The target is a DUF2188 domain-containing protein from Rhodospirillaceae: MSRNSTNPIFWVSPHFDEWQVQTDGTDRPEALFDAKEDAVEWACRVAQHRSPGIVRVVDYHGNITSQFFFADMAGDQDRRPAA

The starting antibody Fv, with its heavy chain (HC) and light chain (LC) each numbered sequentially, is: VH: QVQLQESGPGLVKPSETLSLTCTVSGGSISSSNYQWGWIRQPPGKGLEWIGSILLSTITNYNPSLKSRVTISVDTSKNQFSLKMNSMTAADTAVYYCARIGQEIDDDNSDGVSNWFDYWGQGTLVTVSS VL: QSALTQPPSVSGAPGQRVAISCTGSSANIGAGNYVHWYQQLPRTAPKLLIYGNSKRPSGVPDRFSGSQSGTSASLVITGLQPEDEADYFCQSYDSSLSGEVFGTGTKVTVL

The predicted pose of the binder on its target:
């Protein structure tokens, strides 16, 4: 799953009749959802909070259908401790 | 075929809030396959990305505008909207809404590839007393 | 803020070749982020012309081509025609701004 990426990856993938969110390189999902869109939303919020990171969405055939990039926001000082 | 149409006032007084709406037809705003964005263009000048939204809650804003911009979604109307506070003459521009597409390159998966494939016709917003 | 720099104008006679540079930085094109190009005819919205550095959407003639190298990109128009007279903008993602940036724009004049 982790190919050509140096950022942490959060995978959103189907799991039976659910959608799971799993950090790349781990054996267990962090969260499970009934709807794809809820899994994507949750993964994106986590990736924003833990920035930097990438959310990758996989279909039932194993193809990556979407990805979203989250980096530290240079001007967003209200979220980050002072350096 | 996806179509986007901006609506809202063409004249805004200084210090007031701009409120624009983009109506999407021929596609769902609730799809995780696409993001939706606002871009502006001052008369005779270049394009500036304002911000984008994925689904209904995942926003990304131009840092230079972030403190006064809000993008939101109304899924029941298949619309997304822009609010921009504290308008000044420097904000006079044509405002466009657009759909954001992407692709993934397995050989360069860290490379970001987001483009604006469908645009509204644009609406001129003039900030004047 | 980091912008993509383009020449303000280029010109050519019908049938000639023109090239438009898009000079970025290590934060955008040089970070491996892709370049897209837009054509804006007078008093109209921009239209996607090239995406993913070099790919053409359906309906865009093959006389439009794009390329990327290092921190820069180029749009080439061969067989220049009167209807190509427009403004052209490049666009990429800037990793330092966590957002999309457009080039400064180039007016193409057909002589």
């Amino acid at each position: 799953m982790s190919r050509n990426s140096t950022n942490p990856i959060f995978w959103v993938s189907p799991h039976f009749d659910e959608w799971q969110v799993q950090t790349d390189g781990t054996d267990r999902p962090e969260a499970l959802f009934d709807a794809k869109e809820d899994a994507v939303e949750w993964a994106c919020r986590v990736a924003q909070h833990r920035s930097p990171g990438i959310v990758r969405v996989v279909d039932y055939h194993g193809n990556i259908t979407s990805q979203f990039f989250f980096a530290d926001m240079a001007g967003d000082q209200d979220r980050r401790p002072a350096a | 075929q996806v179509q986007l149409q901006e609506s809202g006032p063409g004249l805004v007084k200084p210090s007031e809030t701009l409120s624009l709406t983009c109506t999407v037809s021929g596609g769902s705003i609730s799809s995780s396959n696409y993001q939706w964005g606002w871009i502006r263009q001052p008369p005779g000048k270049g394009l500036e990305w304002i911000g984008s939204i994925l689904l209904s809650t995942i926003t990304n804003y131009n840092p230079s505008l972030k403190s006064r911009v809000t993008i939101s979604v109304d899924t029941s109307k298949n619309q997304f909207s822009l609010k921009m506070n504290s308008m000044t003459a420097a904000d006079t521009a044509v405002y466009y809404c657009a759909r954001i597409g992407q692709e993934i390159d397995d050989d360069n998966s860290d490379g970001v590839s987001n483009w604006f494939d469908y645009w509204g016709q644009g609406t001129l917003v003039t900030v004047s007393s | 803020q980091s912008a993509l720099t383009q020449p303000p104008s280029v010109s050519g006679a019908p049938g000639q070749r023109v090239a438009i540079s898009c000079t970025g930085s290590s934060a955008n094109i040089g970070a491996g982020n892709y370049v897209h190009w837009y054509q804006q005819l007078p008093r109209t919205a921009p239209k996607l012309l090239i995406y993913g550095n070099s790919k053409r959407p359906s309906g865009v003639p093959d006389r439009f081509s794009g390329s990327q190298s290092g921190t820069s990109a180029s749009l080439v128009i061969t067989g220049l025609q009167p209807e190509d007279e427009a403004d052209y903008f490049c666009q990429s993602y800037d990793s330092s701004l966590s957002g999309e940036v457009f080039g400064t724009g180039t007016k193409v004049t057909v002589l």

All structures and mutational effects described here are inferred from computer predictions, and none is measured.

The first mutant carries HC T57I, in CDR-H2, where the threonine packs against and hydrogen-bonds to Glu41 on a target helix. It scores far below the starting design, which remains the baseline. No reliable binding pose emerges. Isoleucine is branched like threonine but has no hydroxyl, so it probably leaves the target's carboxylate without a polar partner.

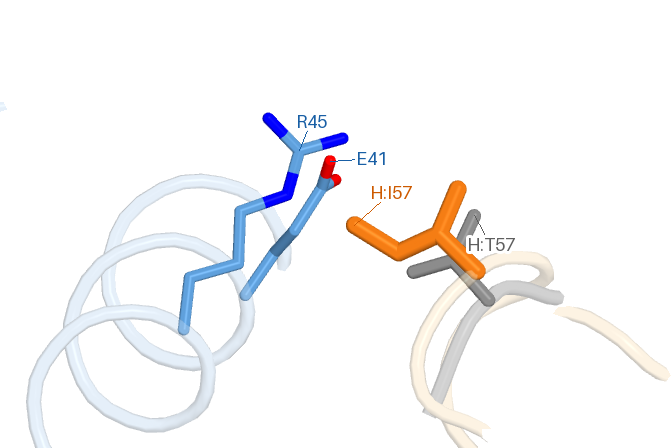
HC T57I beside target Glu41 and Arg45, with the old side chain in gray, the new one in orange and target residues in blue. Only one of the repeated predictions is pictured each time, with dashes for its possible hydrogen bonds; the text counts only contacts that most of the models share.

HC N108D and HC N114Q change two CDR-H3 asparagines, neither in consistent contact with the target. The pair is computed to be strongly unfavorable, and the model cannot place the antibody with confidence. The contacts offer no explanation, although extra charge in an already acidic loop might disturb its shape.

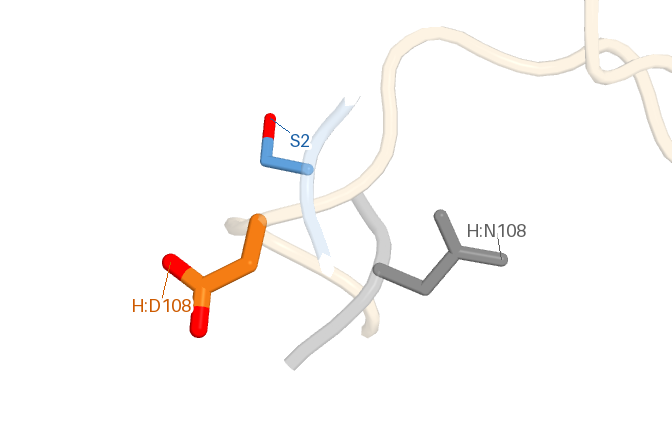
HC N108D with target Ser2.

LC Y93V replaces a CDR-L3 tyrosine that only grazes target Phe69. This mutant scores below the baseline and has no dependable pose. With so little direct contact at stake, the ring may matter more as a support for neighboring loops.

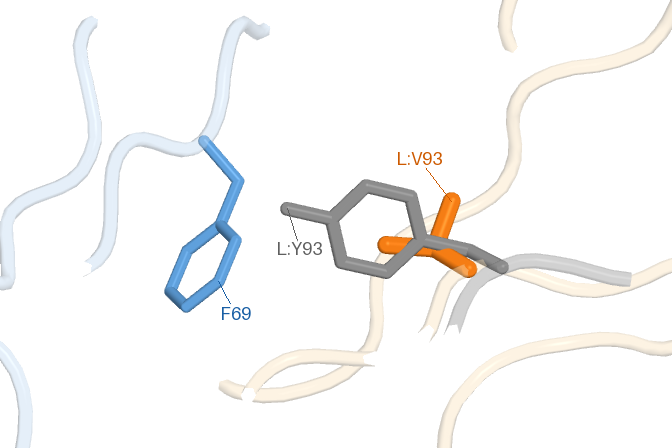
LC Y93V with target Phe69.

HC I58V removes one carbon from a CDR-H2 side chain that rests on target Cys44 and Phe70. The mutation is computed to be strongly favorable, and the mutant becomes the baseline. The pose shifts: valine keeps both contacts and adds target Glu41, which now also hydrogen-bonds to the backbone of HC Ser56 and Thr57. The smaller side chain probably lets the loop settle closer to the helix while still covering the hydrophobic patch.

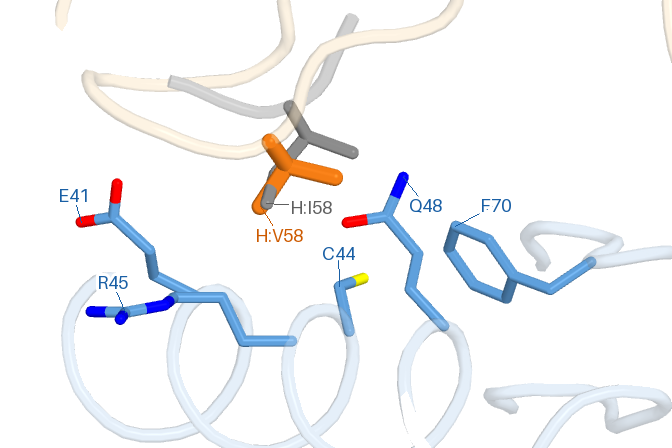
HC I58V among target Glu41, Cys44, Arg45, Gln48 and Phe70.

In CDR-H1, HC S30R replaces a serine that makes only glancing contact with target Glu37. The result scores above the baseline and is carried forward. Arginine packs along target Glu37 and forms salt bridges with Asp38 and Glu41, while HC Ser32 gains a backbone hydrogen bond to target Ser66. A long, positive side chain appears well suited to this acidic face of the helix, which serine can hardly reach.

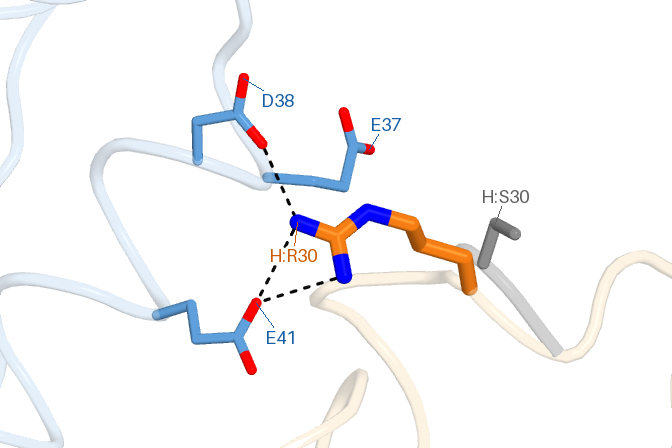
HC S30R with target Glu37, Asp38 and Glu41.

The next mutant combines HC T57R with HC I104H. Thr57 bonds to target Glu41 through both backbone and side chain and packs on Glu41 and Arg45, while Ile104, in CDR-H3, lies along target residues Ile64 to Gln67. The combination scores far below the baseline. The antibody adopts a different pose, in which His104 covers the same stretch and hydrogen-bonds to target Ile64 and Gln67, but Arg57 finds no lasting partner. Losing the threonine's fit is a plausible cause, though the two effects cannot be separated.

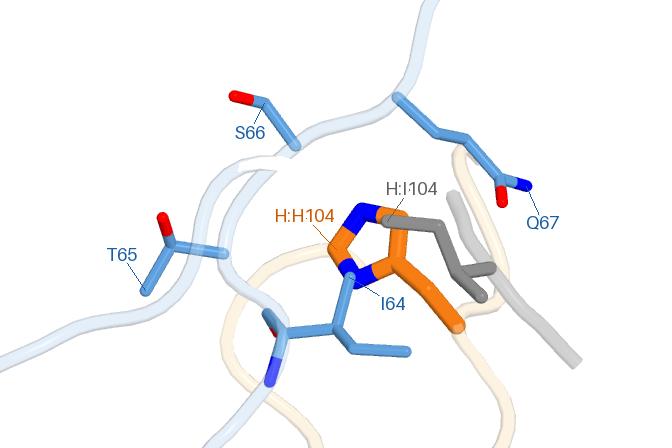
HC I104H along target Ile64, Thr65, Ser66 and Gln67.

HC S56N and LC S96T alter, respectively, a serine whose backbone bonds to target Glu41 and one that brushes target Met73. Together they are computed to be highly unfavorable. The antibody docks differently, with Asn56 only skimming target Asp27 and Thr96 making no regular contact. Disruption of CDR-H2 at the helix could account for this, but neither mutation is tested alone.

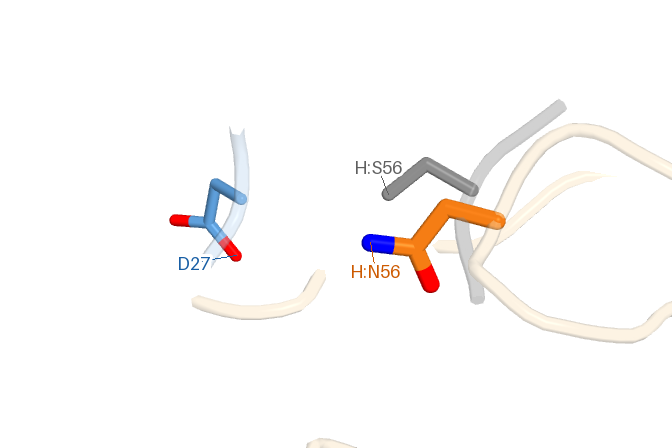
HC S56N near target Asp27, with the previous binder superimposed on the new pose.

HC T57Q and LC S96M revisit the threonine at target Glu41 and Arg45 and the serine at the edge of target Met73. The mutant scores well below the baseline, with no trustworthy pose. Glutamine can donate hydrogen bonds, but it is longer and more flexible than threonine. Taken with the isoleucine and arginine mutants, this suggests that the site needs a side chain both short and polar, although the LC mutation may contribute.

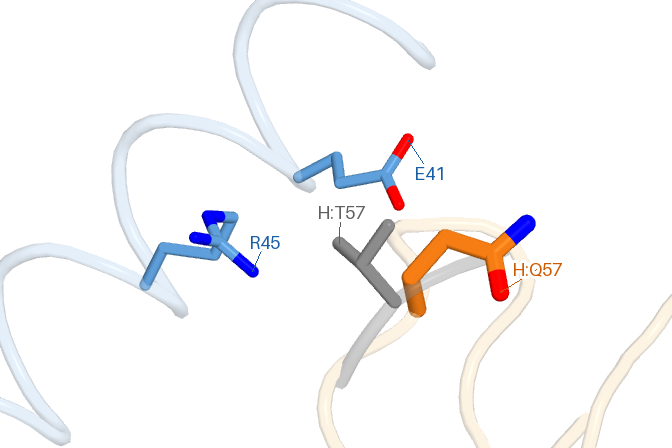
HC T57Q with target Glu41 and Arg45, the mutant superimposed on the baseline pose.

HC S56G removes the side chain of the serine whose backbone meets target Glu41, and HC V112T puts a hydroxyl on a CDR-H3 valine that packs against target Phe69. The computed effect is strongly unfavorable, and the pose becomes uncertain. Glycine may loosen CDR-H2, and threonine is a less natural partner for a phenyl ring. Either could be responsible.

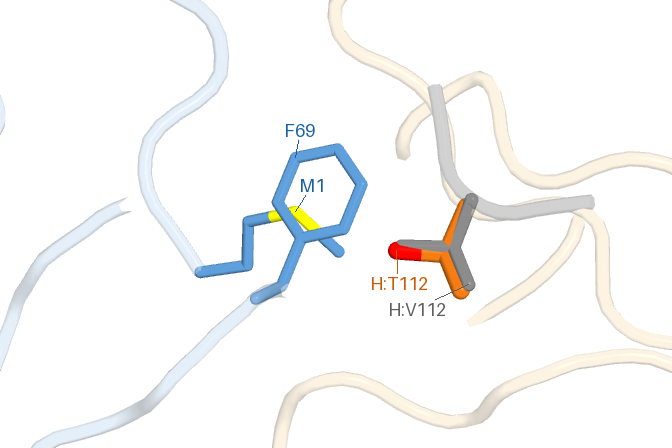
HC V112T with target Met1 and Phe69, the mutant superimposed on the baseline pose.

HC Q102H changes a CDR-H3 glutamine that packs on target Ser66 and hydrogen-bonds to the backbone of Gln67. It scores below the baseline. Histidine touches target Ser66 and Phe68 but loses the hydrogen bond. The flexible amide presumably reaches the strand's backbone in a way that the rigid ring cannot.

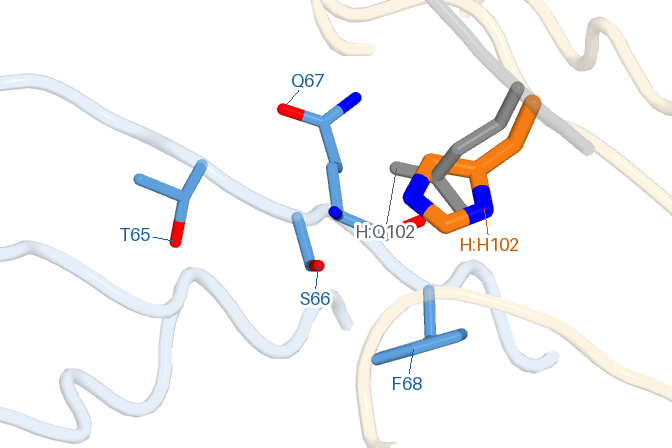
HC Q102H with target Thr65, Ser66, Gln67 and Phe68.

LC S98N, in CDR-L3, replaces a serine in faint contact with target Ala71 and Met73. The mutant scores about level with the baseline and is not adopted. Asparagine packs on target Ala71, but this peripheral contact seems to add little.

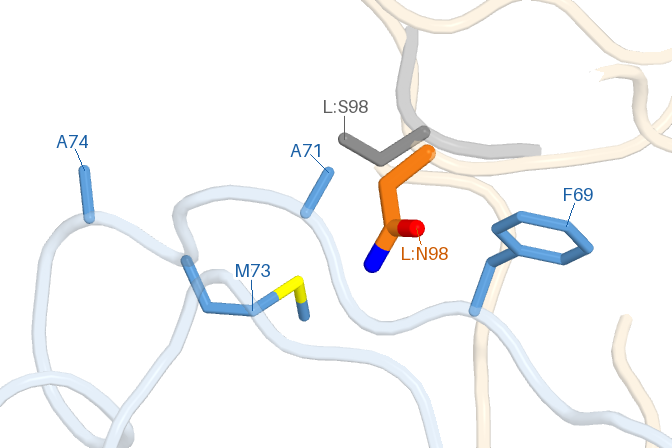
LC S98N with target Phe69, Ala71, Met73 and Ala74.

LC N33H affects a CDR-L1 residue with no persistent target contact. The mutation is computed to be unfavorable. Histidine makes no such contact either, yet the pose shifts, HC Gln102 loses its hold on target Ser66 and Gln67, and HC Ser109 loses a hydrogen bond to target Arg56. The effect thus appears indirect, perhaps passed on through the positioning of CDR-H3.

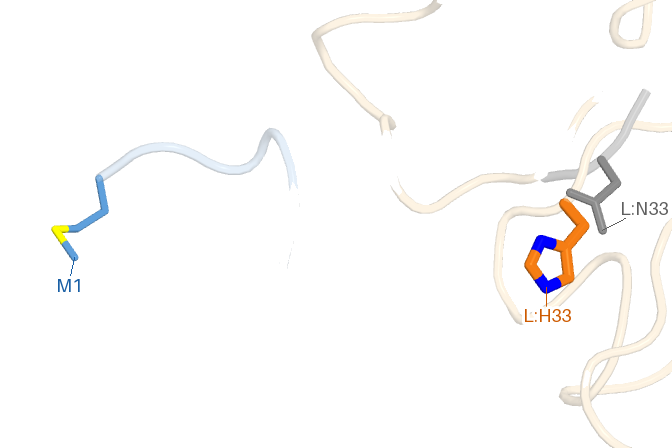
LC N33H with target Met1.

HC S109I is then paired with LC S98N. The HC serine hydrogen-bonds to target Arg56 and, through its backbone, to Gln67, while the LC serine lightly touches target Ala71 and Met73. This mutant scores above the baseline, and both mutations are kept. Ile109 retains the backbone bond and packs against target Arg56, and Asn98 again rests on target Ala71. Because S98N alone is neutral, the gain probably comes from isoleucine, which can cover the nonpolar part of the arginine side chain.

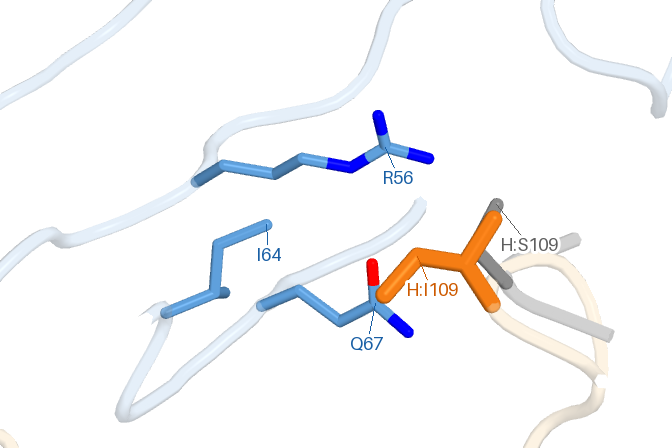
HC S109I with target Arg56, Ile64 and Gln67.

HC L55V shortens a CDR-H2 leucine that lies across target Glu37, Val40 and Glu41. The change is computed to be highly unfavorable. Valine keeps target Val40 and Glu41 but misses Glu37, and the pose shifts. The backbone bonds from HC Ser56 and Thr57 to target Glu41 disappear, as does HC Gln102's packing on target Ser66. New contacts, including a salt bridge from HC Asp106 to target Arg56, do not compensate. Leucine's reach likely helps seat the whole loop.

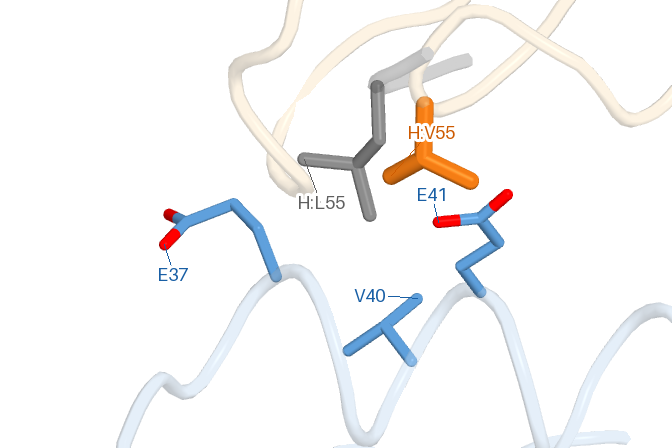
HC L55V with target Glu37, Val40 and Glu41.

LC A31E and LC S95E introduce glutamates at an alanine that just reaches target Arg3 and a serine with no stable target contact. The mutant scores far below the baseline. Neither glutamate engages the target, the pose moves, and HC Asp110 no longer packs on target Asn4. These contacts do little to explain so large a drop, though added negative charge may suit this acidic target poorly.

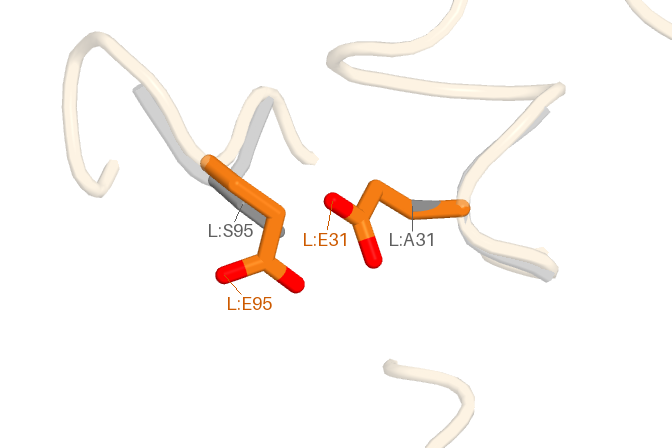
LC S95E and LC A31E, with the previous binder superimposed on the new pose and no target residue near enough to show.

HC L54G and LC N98R replace a leucine packed on target Phe68 and the asparagine on target Ala71. The pair is computed to be strongly unfavorable and yields no convincing pose. Glycine gives up hydrophobic packing and frees the backbone, while arginine may be too bulky for its site, so the cause remains open.

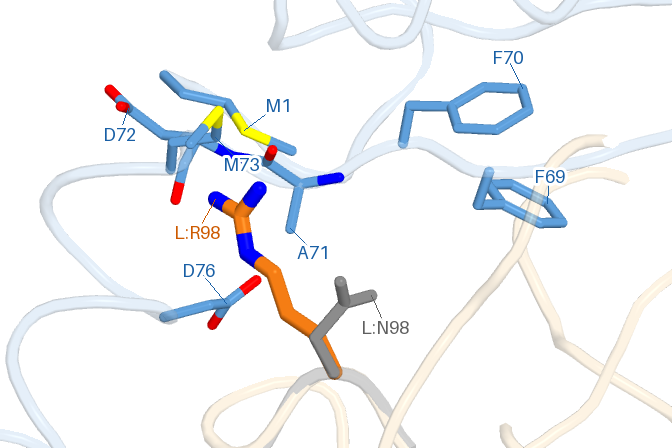
LC N98R near target Met1, Phe69 to Met73 and Asp76, the mutant superimposed on the baseline pose.

HC S32T and LC A27G change a serine that packs on target Val40 and bonds through its backbone to target Ser66, and an alanine with no regular target contact. The computed effect is essentially neutral, so the baseline stands. Threonine keeps those contacts and adds target Lys36 and Glu37, while glycine remains unengaged. Elsewhere, the salt bridge to target Arg56 passes from HC Asp110 to HC Asp106, and CDR-H3 trades contact with target Asn4 for Ser5. Gains and losses may simply cancel.

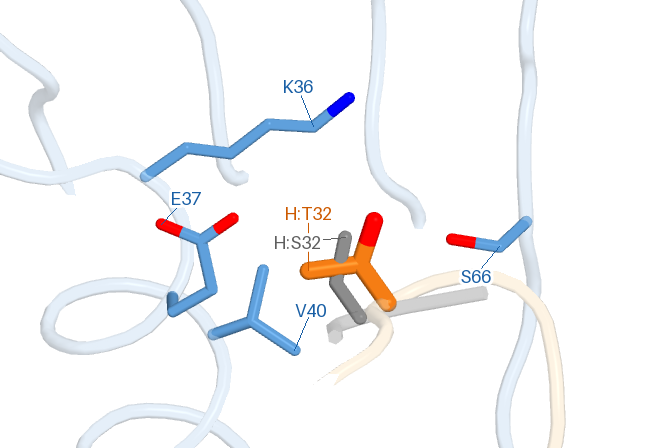
HC S32T with target Lys36, Glu37, Val40 and Ser66.

HC R30K and HC L55R alter the arginine that bridges to target Asp38 and Glu41 and the leucine that spans target Glu37, Val40 and Glu41. The mutant scores far below the baseline, and its pose cannot be assigned with confidence. Lysine keeps the charge but may not span both carboxylates, and Arg55 would bring a charge close to target Val40. The earlier valine result makes the loss of leucine a reasonable suspect, without proving it.

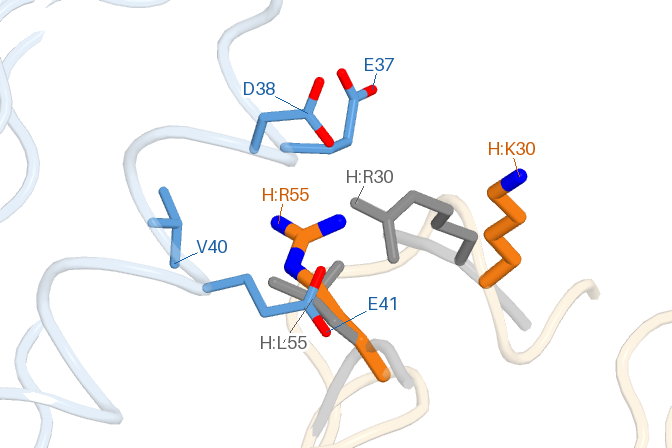
HC L55R and HC R30K with target Glu37, Asp38, Val40 and Glu41.

The best design overall carries HC S30R, HC I58V, HC S109I and LC S98N. It scores far above the starting antibody and has a confidently predicted interface: VH: QVQLQESGPGLVKPSETLSLTCTVSGGSIRSSNYQWGWIRQPPGKGLEWIGSILLSTVTNYNPSLKSRVTISVDTSKNQFSLKMNSMTAADTAVYYCARIGQEIDDDNIDGVSNWFDYWGQGTLVTVSS VL: QSALTQPPSVSGAPGQRVAISCTGSSANIGAGNYVHWYQQLPRTAPKLLIYGNSKRPSGVPDRFSGSQSGTSASLVITGLQPEDEADYFCQSYDSSLNGEVFGTGTKVTVL

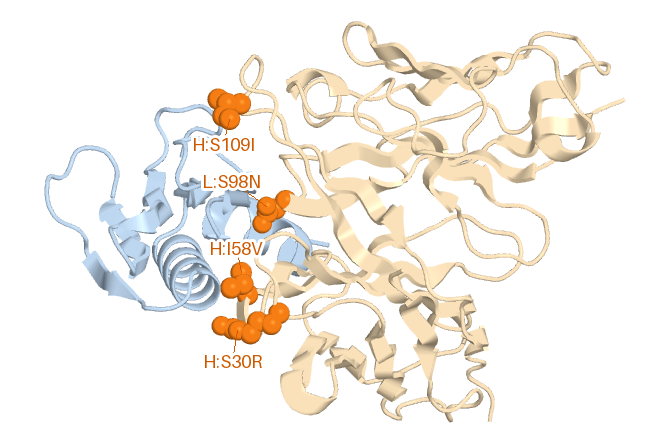
The final complex, with the target in pale blue, the antibody in pale orange and the mutated side chains as orange spheres.

For this target, the predictions favor a binder that grips the acidic helix and the adjacent strand together, mainly through the heavy chain. At the helix, they favor arginine at HC 30 to pair with target Asp38 and Glu41, and leucine at HC 55 to reach across target Glu37, Val40 and Glu41. HC 57 suits a short hydroxyl-bearing side chain, with the backbone at HC 56 and 57 also bonding to target Glu41. At HC 58, a compact valine is preferred over target Cys44 and Phe70.

At the strand, they favor glutamine at HC 102 to bond with the backbone of target Gln67, and isoleucine at HC 109 against target Arg56. HC Leu54, Ile104 and Val112 supply nonpolar packing on target Phe68, Ile64 and Phe69, respectively, although each is changed only in a double mutant.

The predictions disfavor shortening HC Leu55, enlarging HC Thr57 or removing its hydroxyl, and replacing LC Tyr93 with valine or LC Asn33 with histidine, even though these LC residues make little or no contact. On the weaker evidence of paired mutations, they also argue against glycine in CDR-H2 and extra acidic residues at the rim of the interface.